Mutations in a nanobody designed against an Ignavibacteria cyclase

The target is a cyclase from Ignavibacteria, and the sequence used here may represent one domain of the protein. The binder is a nanobody (VHH) of 119 residues.

Target sequence: MAHILIHHKLEDYKKWKPAFDAHQSERAANGSMGGKIFRNADDPNDLFVLLEINSIENAKKFVSSDSTREAMKNAGVIGMPEIYFVDEIAETAK

Starting nanobody sequence: QVKLEESGGGLVQAGRSLRLSCAASEHLSNFWFLGWFRQAPGKERESVAVINRFRDTTSYADSVKGRFTISRDNAKKTLYLQMNSLKPEDTAVYYCAARVIPNGRWDSWGQGTQVTVSS

Modelled complex:
Amino acid sequence: MAHILIHHKLEDYKKWKPAFDAHQSERAANGSMGGKIFRNADDPNDLFVLLEINSIENAKKFVSSDSTREAMKNAGVIGMPEIYFVDEIAETAK
Amino acid sequence: QVKLEESGGGLVQAGRSLRLSCAASEHLSNFWFLGWFRQAPGKERESVAVINRFRDTTSYADSVKGRFTISRDNAKKTLYLQMNSLKPEDTAVYYCAARVIPNGRWDSWGQGTQVTVSS
């Protein structure tokens, strides 16, 4: 199953999380099936978001859109986000 | 696949102006970065002017600051480079380019248009 991996830094997680949650319907309409949010252990405002997606083509259009760029800016994403479209190829044992 | 096509190049006398156009096959709002690059004979391709659509900022190479202006017309899906006070040193093939996502490399390029500035 395909995934989006997003790495970006934030002004403030407390500002970002409600904005991210409020954008959920738009993510779902563009193929997101949910995922996980990870935090850099050394920087609480440095996040990795892994979302499962159902269409890479539409997800690329969505993440490049003005709507998404404005949502990230309004949510307090600072610097330049990194966005990767990846396939899960294996699971590893513990 | 995005297609980019430059036009407006040619031969122009030093001190005069020229405007380059870059027509895109899709909306310019779909790109995180838009830019103009140039490559003179025997030199590496260099950045001339870049629009960062996430921060709504522009940047210019030091050699063109104050003389060149990057702009766009979203309705026409066209990126522009206004080149004023042209110098022989501005002679190059000019390319427009786009980055669809914020990270990585410039991944969409036009074929280039020649600008030749004569004394």

The site on the target comprises helical residues (V63, S64, D66, R69, M72, K73), loop residues (S65, V77, I78, G79, M80, P81) and a stretch of strand (E82, I83, Y84, F85). Numbering runs sequentially along each chain and follows no antibody scheme. All structures and binding effects described here are computed predictions, not experimental measurements.

Every mutation is in the nanobody, and each variant is compared with the baseline, the best design up to that point. The first baseline is the starting design, which the model cannot place on the target with confidence.

1. S29A, in CDR1, gives a predicted loss. Alanine keeps the side chain small but removes its hydroxyl. Neither design has a reliable binding mode, so the loss cannot be traced to a contact, and serine stays.

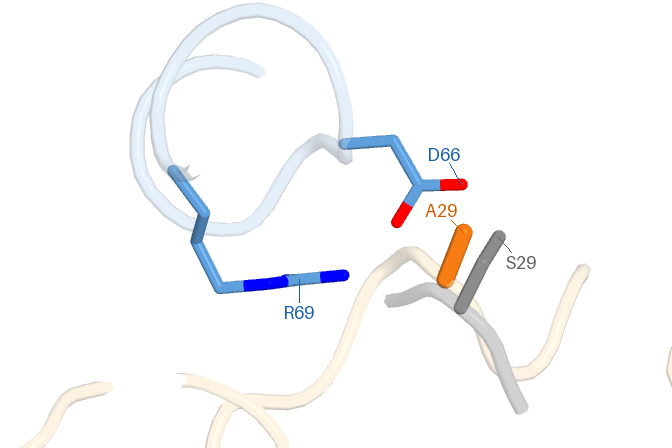
S29A near target D66 and R69, with the old side chain in gray, the new one in orange and target residues in blue. In every panel, a dashed line is a polar contact in that particular model; the text goes by what most predictions agree on, which may be fewer bonds.

2. W32Y, also in CDR1, is inferior by the score. Tyrosine is still aromatic, but offers a smaller ring and a hydroxyl in place of the indole NH. The complex remains too uncertain to show which difference matters.

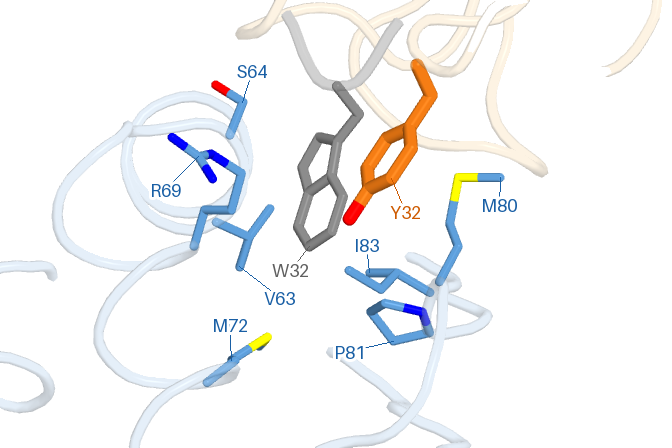
W32Y with target V63, S64, R69, M72, M80, P81 and I83.

3. With N103M in CDR3, computed binding goes down. A short amide that can donate and accept hydrogen bonds becomes a longer, nonpolar chain. No dependable placement emerges, and asparagine is retained.

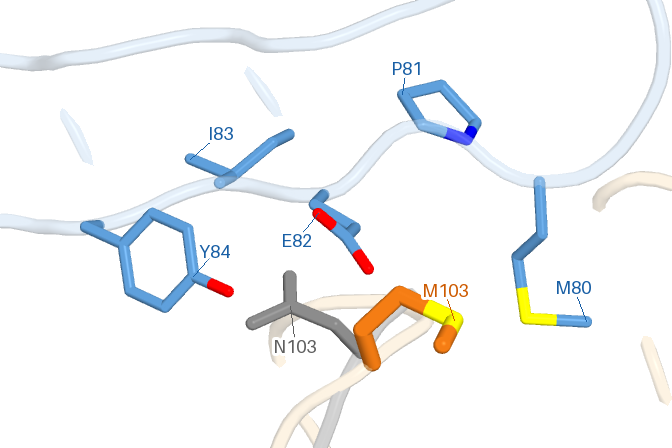
N103M beside target M80, P81, E82, I83 and Y84.

4. E26L in CDR1 and F54L in CDR2 are together predicted to be deleterious. One removes a negative charge, and the other exchanges an aromatic ring for a branched aliphatic group. Their effects cannot be separated, and there are no trustworthy contacts to consult.

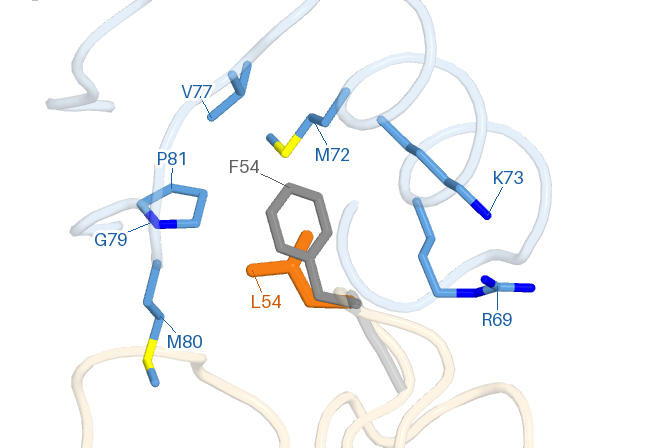
F54L with target R69, M72, K73, V77, G79, M80 and P81.

5. D56S, in CDR2, lowers computed binding. Serine is polar but lacks the carboxylate that lets aspartate pair with basic residues. With the nanobody's position unresolved, any role for that charge is conjecture.

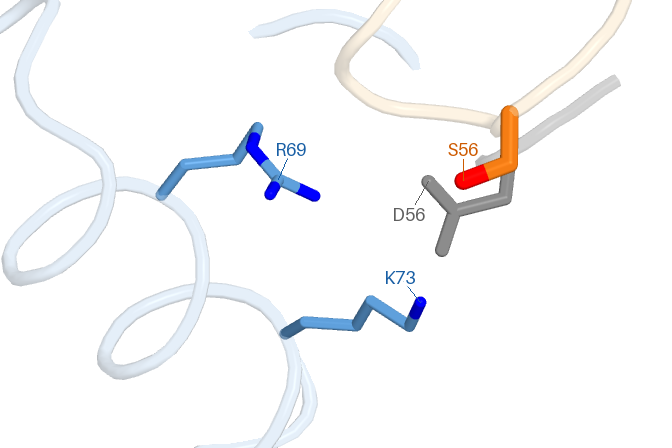
D56S near target R69 and K73.

6. The CDR3 mutation R99S results in a predicted loss. It replaces a long, positively charged side chain with a short, neutral one. The model again settles on no binding mode, leaving the cause open.

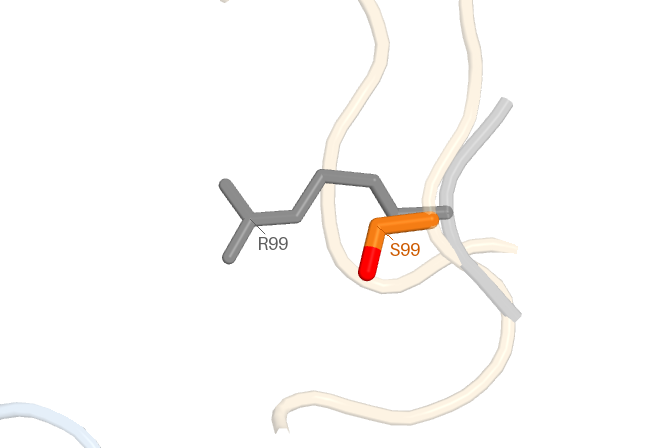
R99S, with no target residue close enough to be drawn.

7. F54G, in CDR2, is inferior to the baseline by the score. Glycine removes the side chain and makes the backbone more flexible. As in variant 4, losing the ring accompanies a poorer result, here without a second mutation, although no reliable structure explains it.

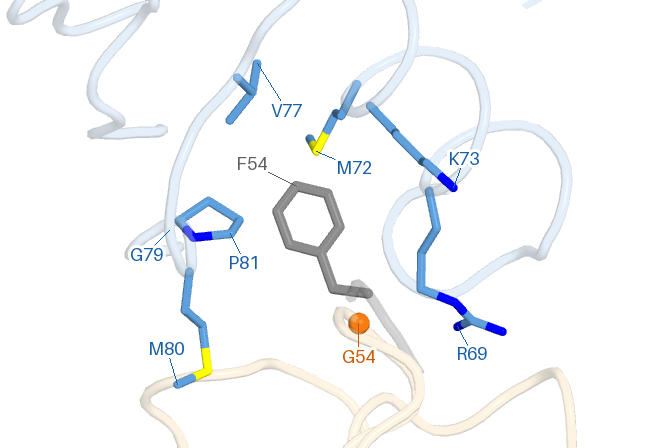
F54G with target R69, M72, K73, V77, G79, M80 and P81.

8. W32F, in CDR1, is predicted to be deleterious. Phenylalanine has less surface than tryptophan and no side-chain hydrogen-bond donor. The placement is still uncertain, but together with variant 2 this suggests that aromatic character alone is insufficient here.

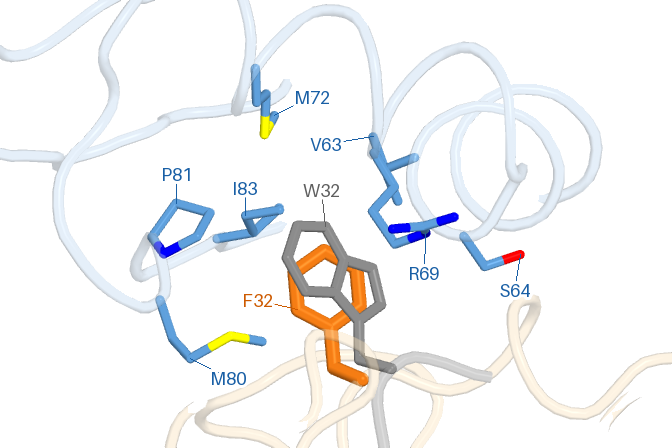
W32F with target V63, S64, R69, M72, M80, P81 and I83.

9. Computed binding falls with F31W in CDR1. This mutation enlarges an aromatic side chain and adds a polar NH. Neither design docks convincingly, so the contacts offer no explanation, and phenylalanine stays.

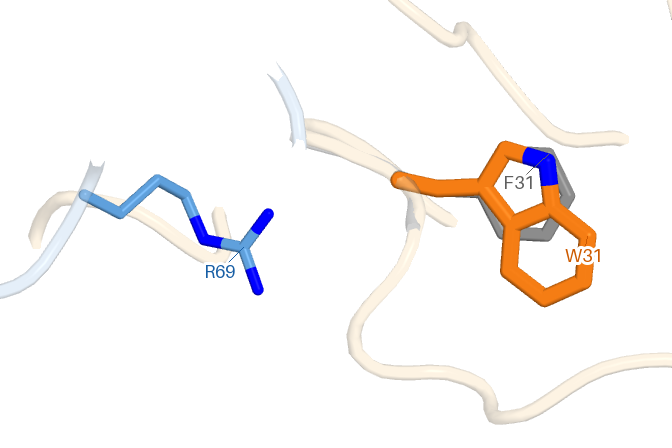
F31W near target R69.

10. P102I, in CDR3, brings a predicted loss. Isoleucine is hydrophobic but lacks the ring with which proline restrains the backbone. A change in loop shape is conceivable, though the uncertain models cannot confirm one.

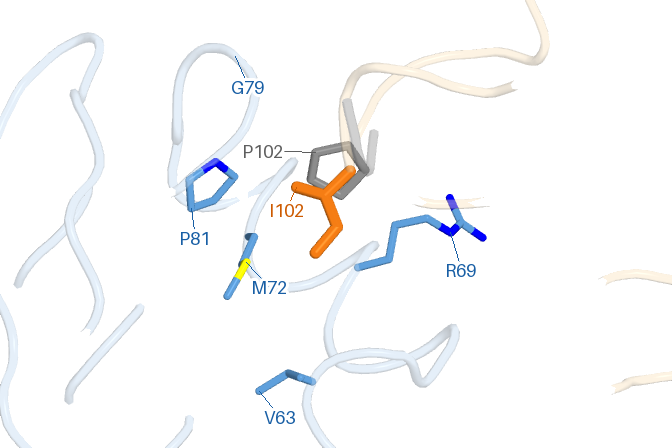
P102I, with the old binder laid onto the new pose, and target V63, R69, M72, G79 and P81.

11. W32V in CDR1, combined with R53E in CDR2, is inferior by the score. The pair shrinks a large aromatic residue and reverses a charge, without yielding a reliable complex. Since other replacements of W32 also fare poorly, the result says little about glutamate at position 53.

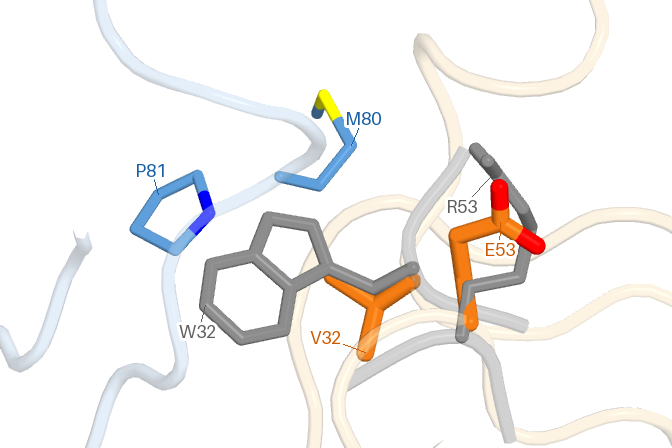
W32V and R53E, with the old binder laid onto the new pose, and target M80 and P81.

12. R53L, in CDR2, gives a predicted gain. The nanobody now takes up a credible position, in which L53 only grazes target R69. So light a contact is unlikely to account for the gain. A plausible inference is that the original arginine, long and positively charged, is unwelcome beside another arginine. R53L enters the baseline.

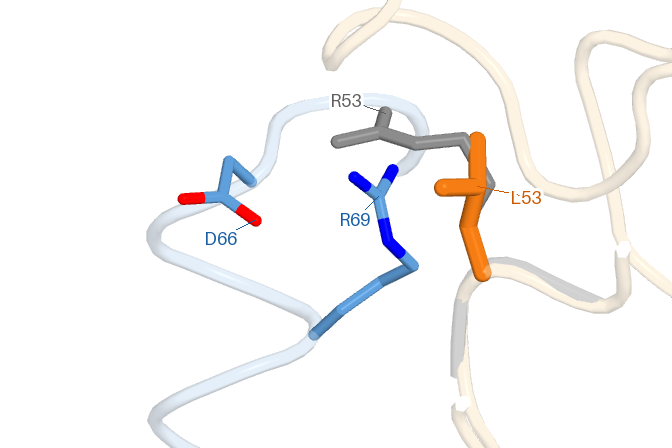
R53L near target D66 and R69.

13. With V100A in CDR3, the modelled interface improves. Valine and alanine both make only marginal contact with target S64, so the contacts do not explain the difference. The smaller, unbranched side chain may let the loop sit more easily against the helix. V100A is carried forward.

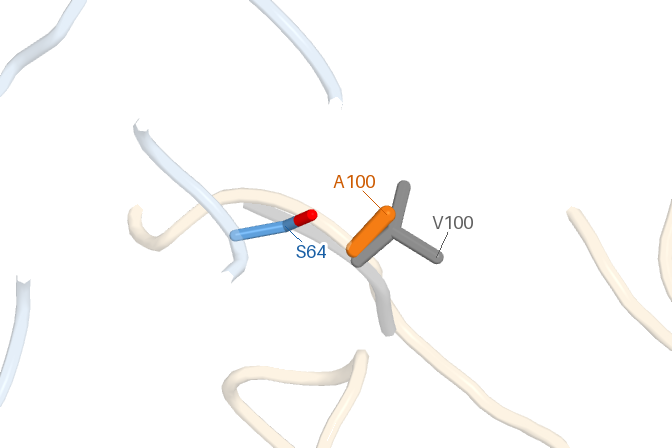
V100A beside target S64.

14. R99K and I101L, both in CDR3, are jointly predicted to be beneficial. Position 99 stays positive and has no persistent target contact before or after, while L101 rests against target F85 as isoleucine does. The differences appear elsewhere: the backbone of nanobody A100 gains a hydrogen bond to target S64, and nanobody W32 stops packing against that serine. This suggests a small rearrangement of the loops, which cannot be credited to either mutation alone. Both join the baseline.

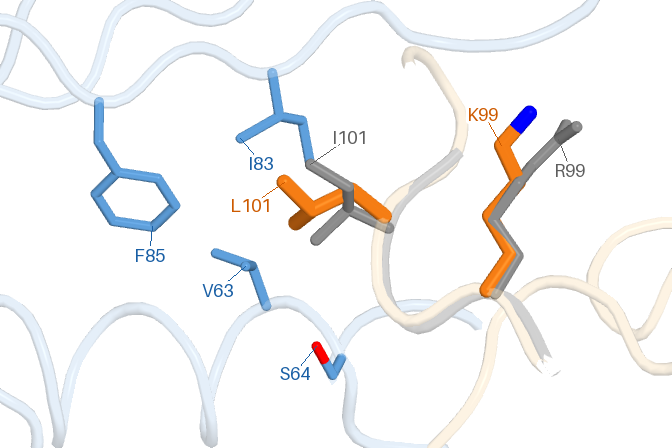
I101L and R99K with target V63, S64, I83 and F85.

15. When S29W in CDR1 is paired with F54Y in CDR2, the modelled interface deteriorates. Like serine, W29 packs against target D66 and hydrogen-bonds to R69 through its backbone. More changes at position 54, where phenylalanine lies against target R69, M72, K73, V77, M80 and P81. Tyrosine keeps the packing with R69, K73 and M80 but loses the rest, while forming hydrogen bonds from its backbone to K73 and from its side chain to the V77 backbone. The salt bridge between nanobody D56 and target K73 also disappears. The new bonds may be poor compensation for the nonpolar packing, although S29W could contribute to the loss. Neither mutation is kept.

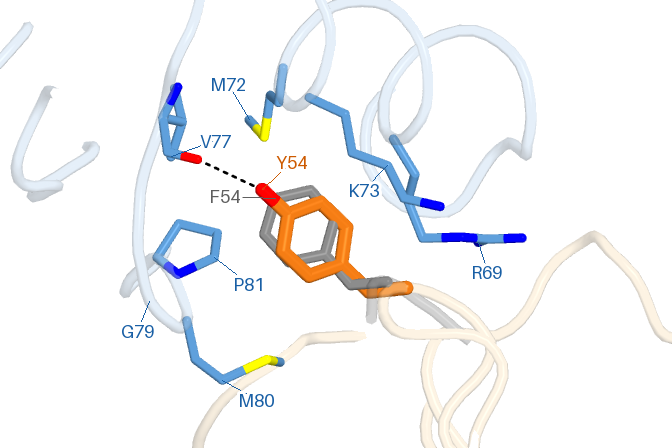
F54Y with target R69, M72, K73, V77, G79, M80 and P81.

16. W106Y, in CDR3, is predicted to be neutral. Neither aromatic residue maintains contact with the target, which is consistent with ring size mattering little here. The baseline keeps tryptophan.

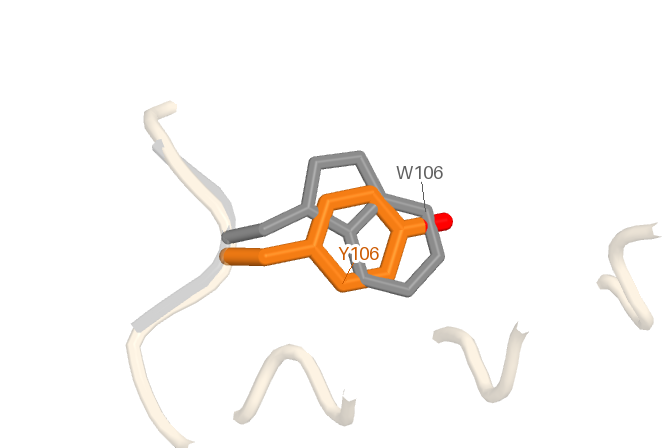
W106Y, with no target residue near enough to be shown.

17. R55N and D56Y, both in CDR2, leave computed binding about the same. In the baseline, R55 packs against target I78 and G79 and hydrogen-bonds to the G79 backbone, while D56 forms its salt bridge with K73. The replacements give up these interactions: N55 merely brushes K73, and Y56 lightly touches D66 and K73. Nanobody F54 also loses its packing against target P81. However, the backbones of nanobody L53 and F54 gain hydrogen bonds to target R69 and K73, respectively, which may offset the losses. The pair is not adopted.

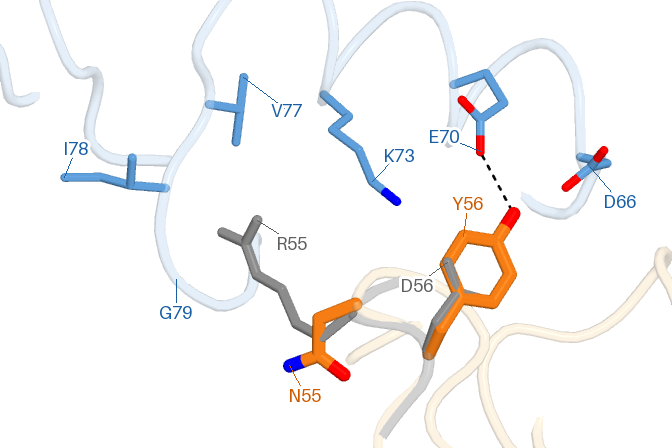
R55N and D56Y with target D66, E70, K73, V77, I78 and G79.

18. The CDR3 mutation R105P is neither superior nor inferior by the score. It removes a charge and restricts the backbone, but neither residue engages the target consistently. The position appears tolerant, and the baseline is unchanged.

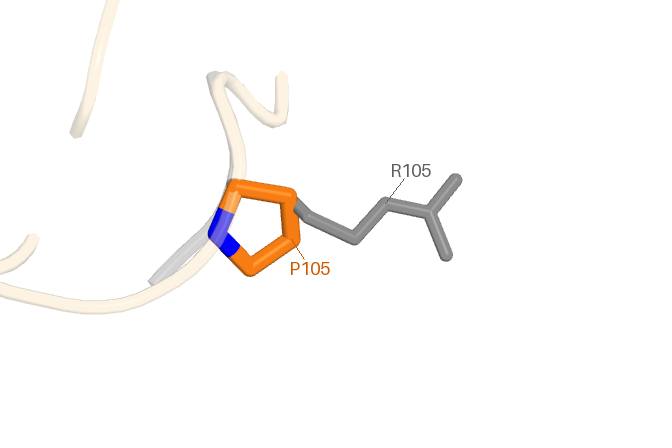
R105P, with no target residue within drawing range.

19. T57S, in CDR2, produces no clear predicted gain or loss. Serine keeps the hydroxyl and drops a methyl group at a position that has no lasting target contact in either design. Threonine is retained.

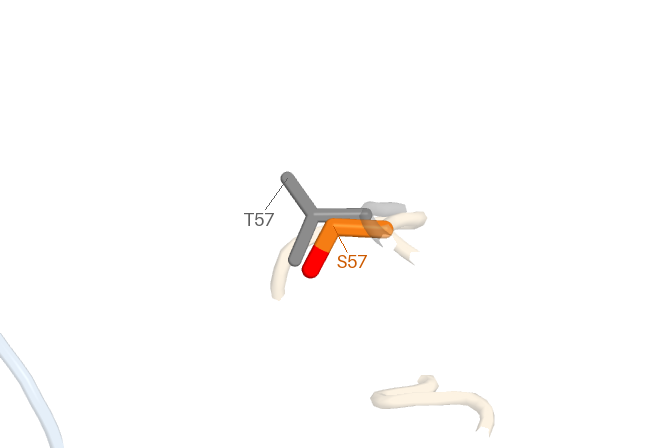
T57S, with no target residue close enough to appear.

The best design overall is variant 14, which carries R53L, R99K, V100A and I101L. It is far superior to the starting design by the score, and its predicted interface is moderately confident.

Final nanobody sequence: QVKLEESGGGLVQAGRSLRLSCAASEHLSNFWFLGWFRQAPGKERESVAVINLFRDTTSYADSVKGRFTISRDNAKKTLYLQMNSLKPEDTAVYYCAAKALPNGRWDSWGQGTQVTVSS

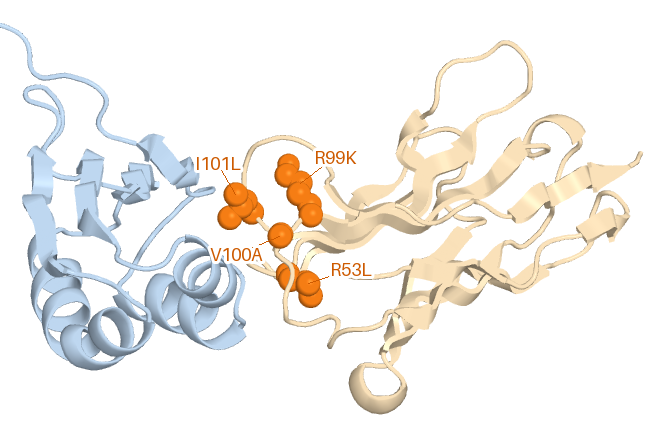
The whole final complex, with the target in pale blue, the binder in pale orange and the side chains that differ from the start as orange spheres.

The predictions favor a binder that covers the largely nonpolar patch around target M72, M80 and P81 with aromatic side chains. Nanobody W32 packs against these residues and R69, and hydrogen-bonds to the V63 backbone. F54 covers the same residues along with K73 and V77, while F33 adds packing against M80. Tryptophan at 32 and phenylalanine at 54 are preferred over every alternative tried, although some were tested only in pairs and most before a reliable pose existed.

Along the target strand, the favored CDR3 places leucine at 101 against F85 and proline at 102 against P81 and I83. Asparagine at 103 packs against E82 and hydrogen-bonds to the I83 backbone. Position 100 does better with alanine than with valine, and in the final design its backbone bonds to target S64.

Around target R69, the predictions favor uncharged leucine over arginine at position 53, while the backbones of nanobody S29 and F31 supply hydrogen bonds. R55 and D56 add contacts with target I78, G79 and K73, but can be replaced together at little predicted cost. Positions 57, 105 and 106 make no sustained contact and tolerate the mutations tried.

The models therefore argue against a positive charge at 53, smaller residues at 32 or 54, and valine at 100. They also disfavor alanine at 29, tryptophan at 31, serine at 56 or 99, isoleucine at 102 and methionine at 103, though these results come from complexes too uncertain to reveal why.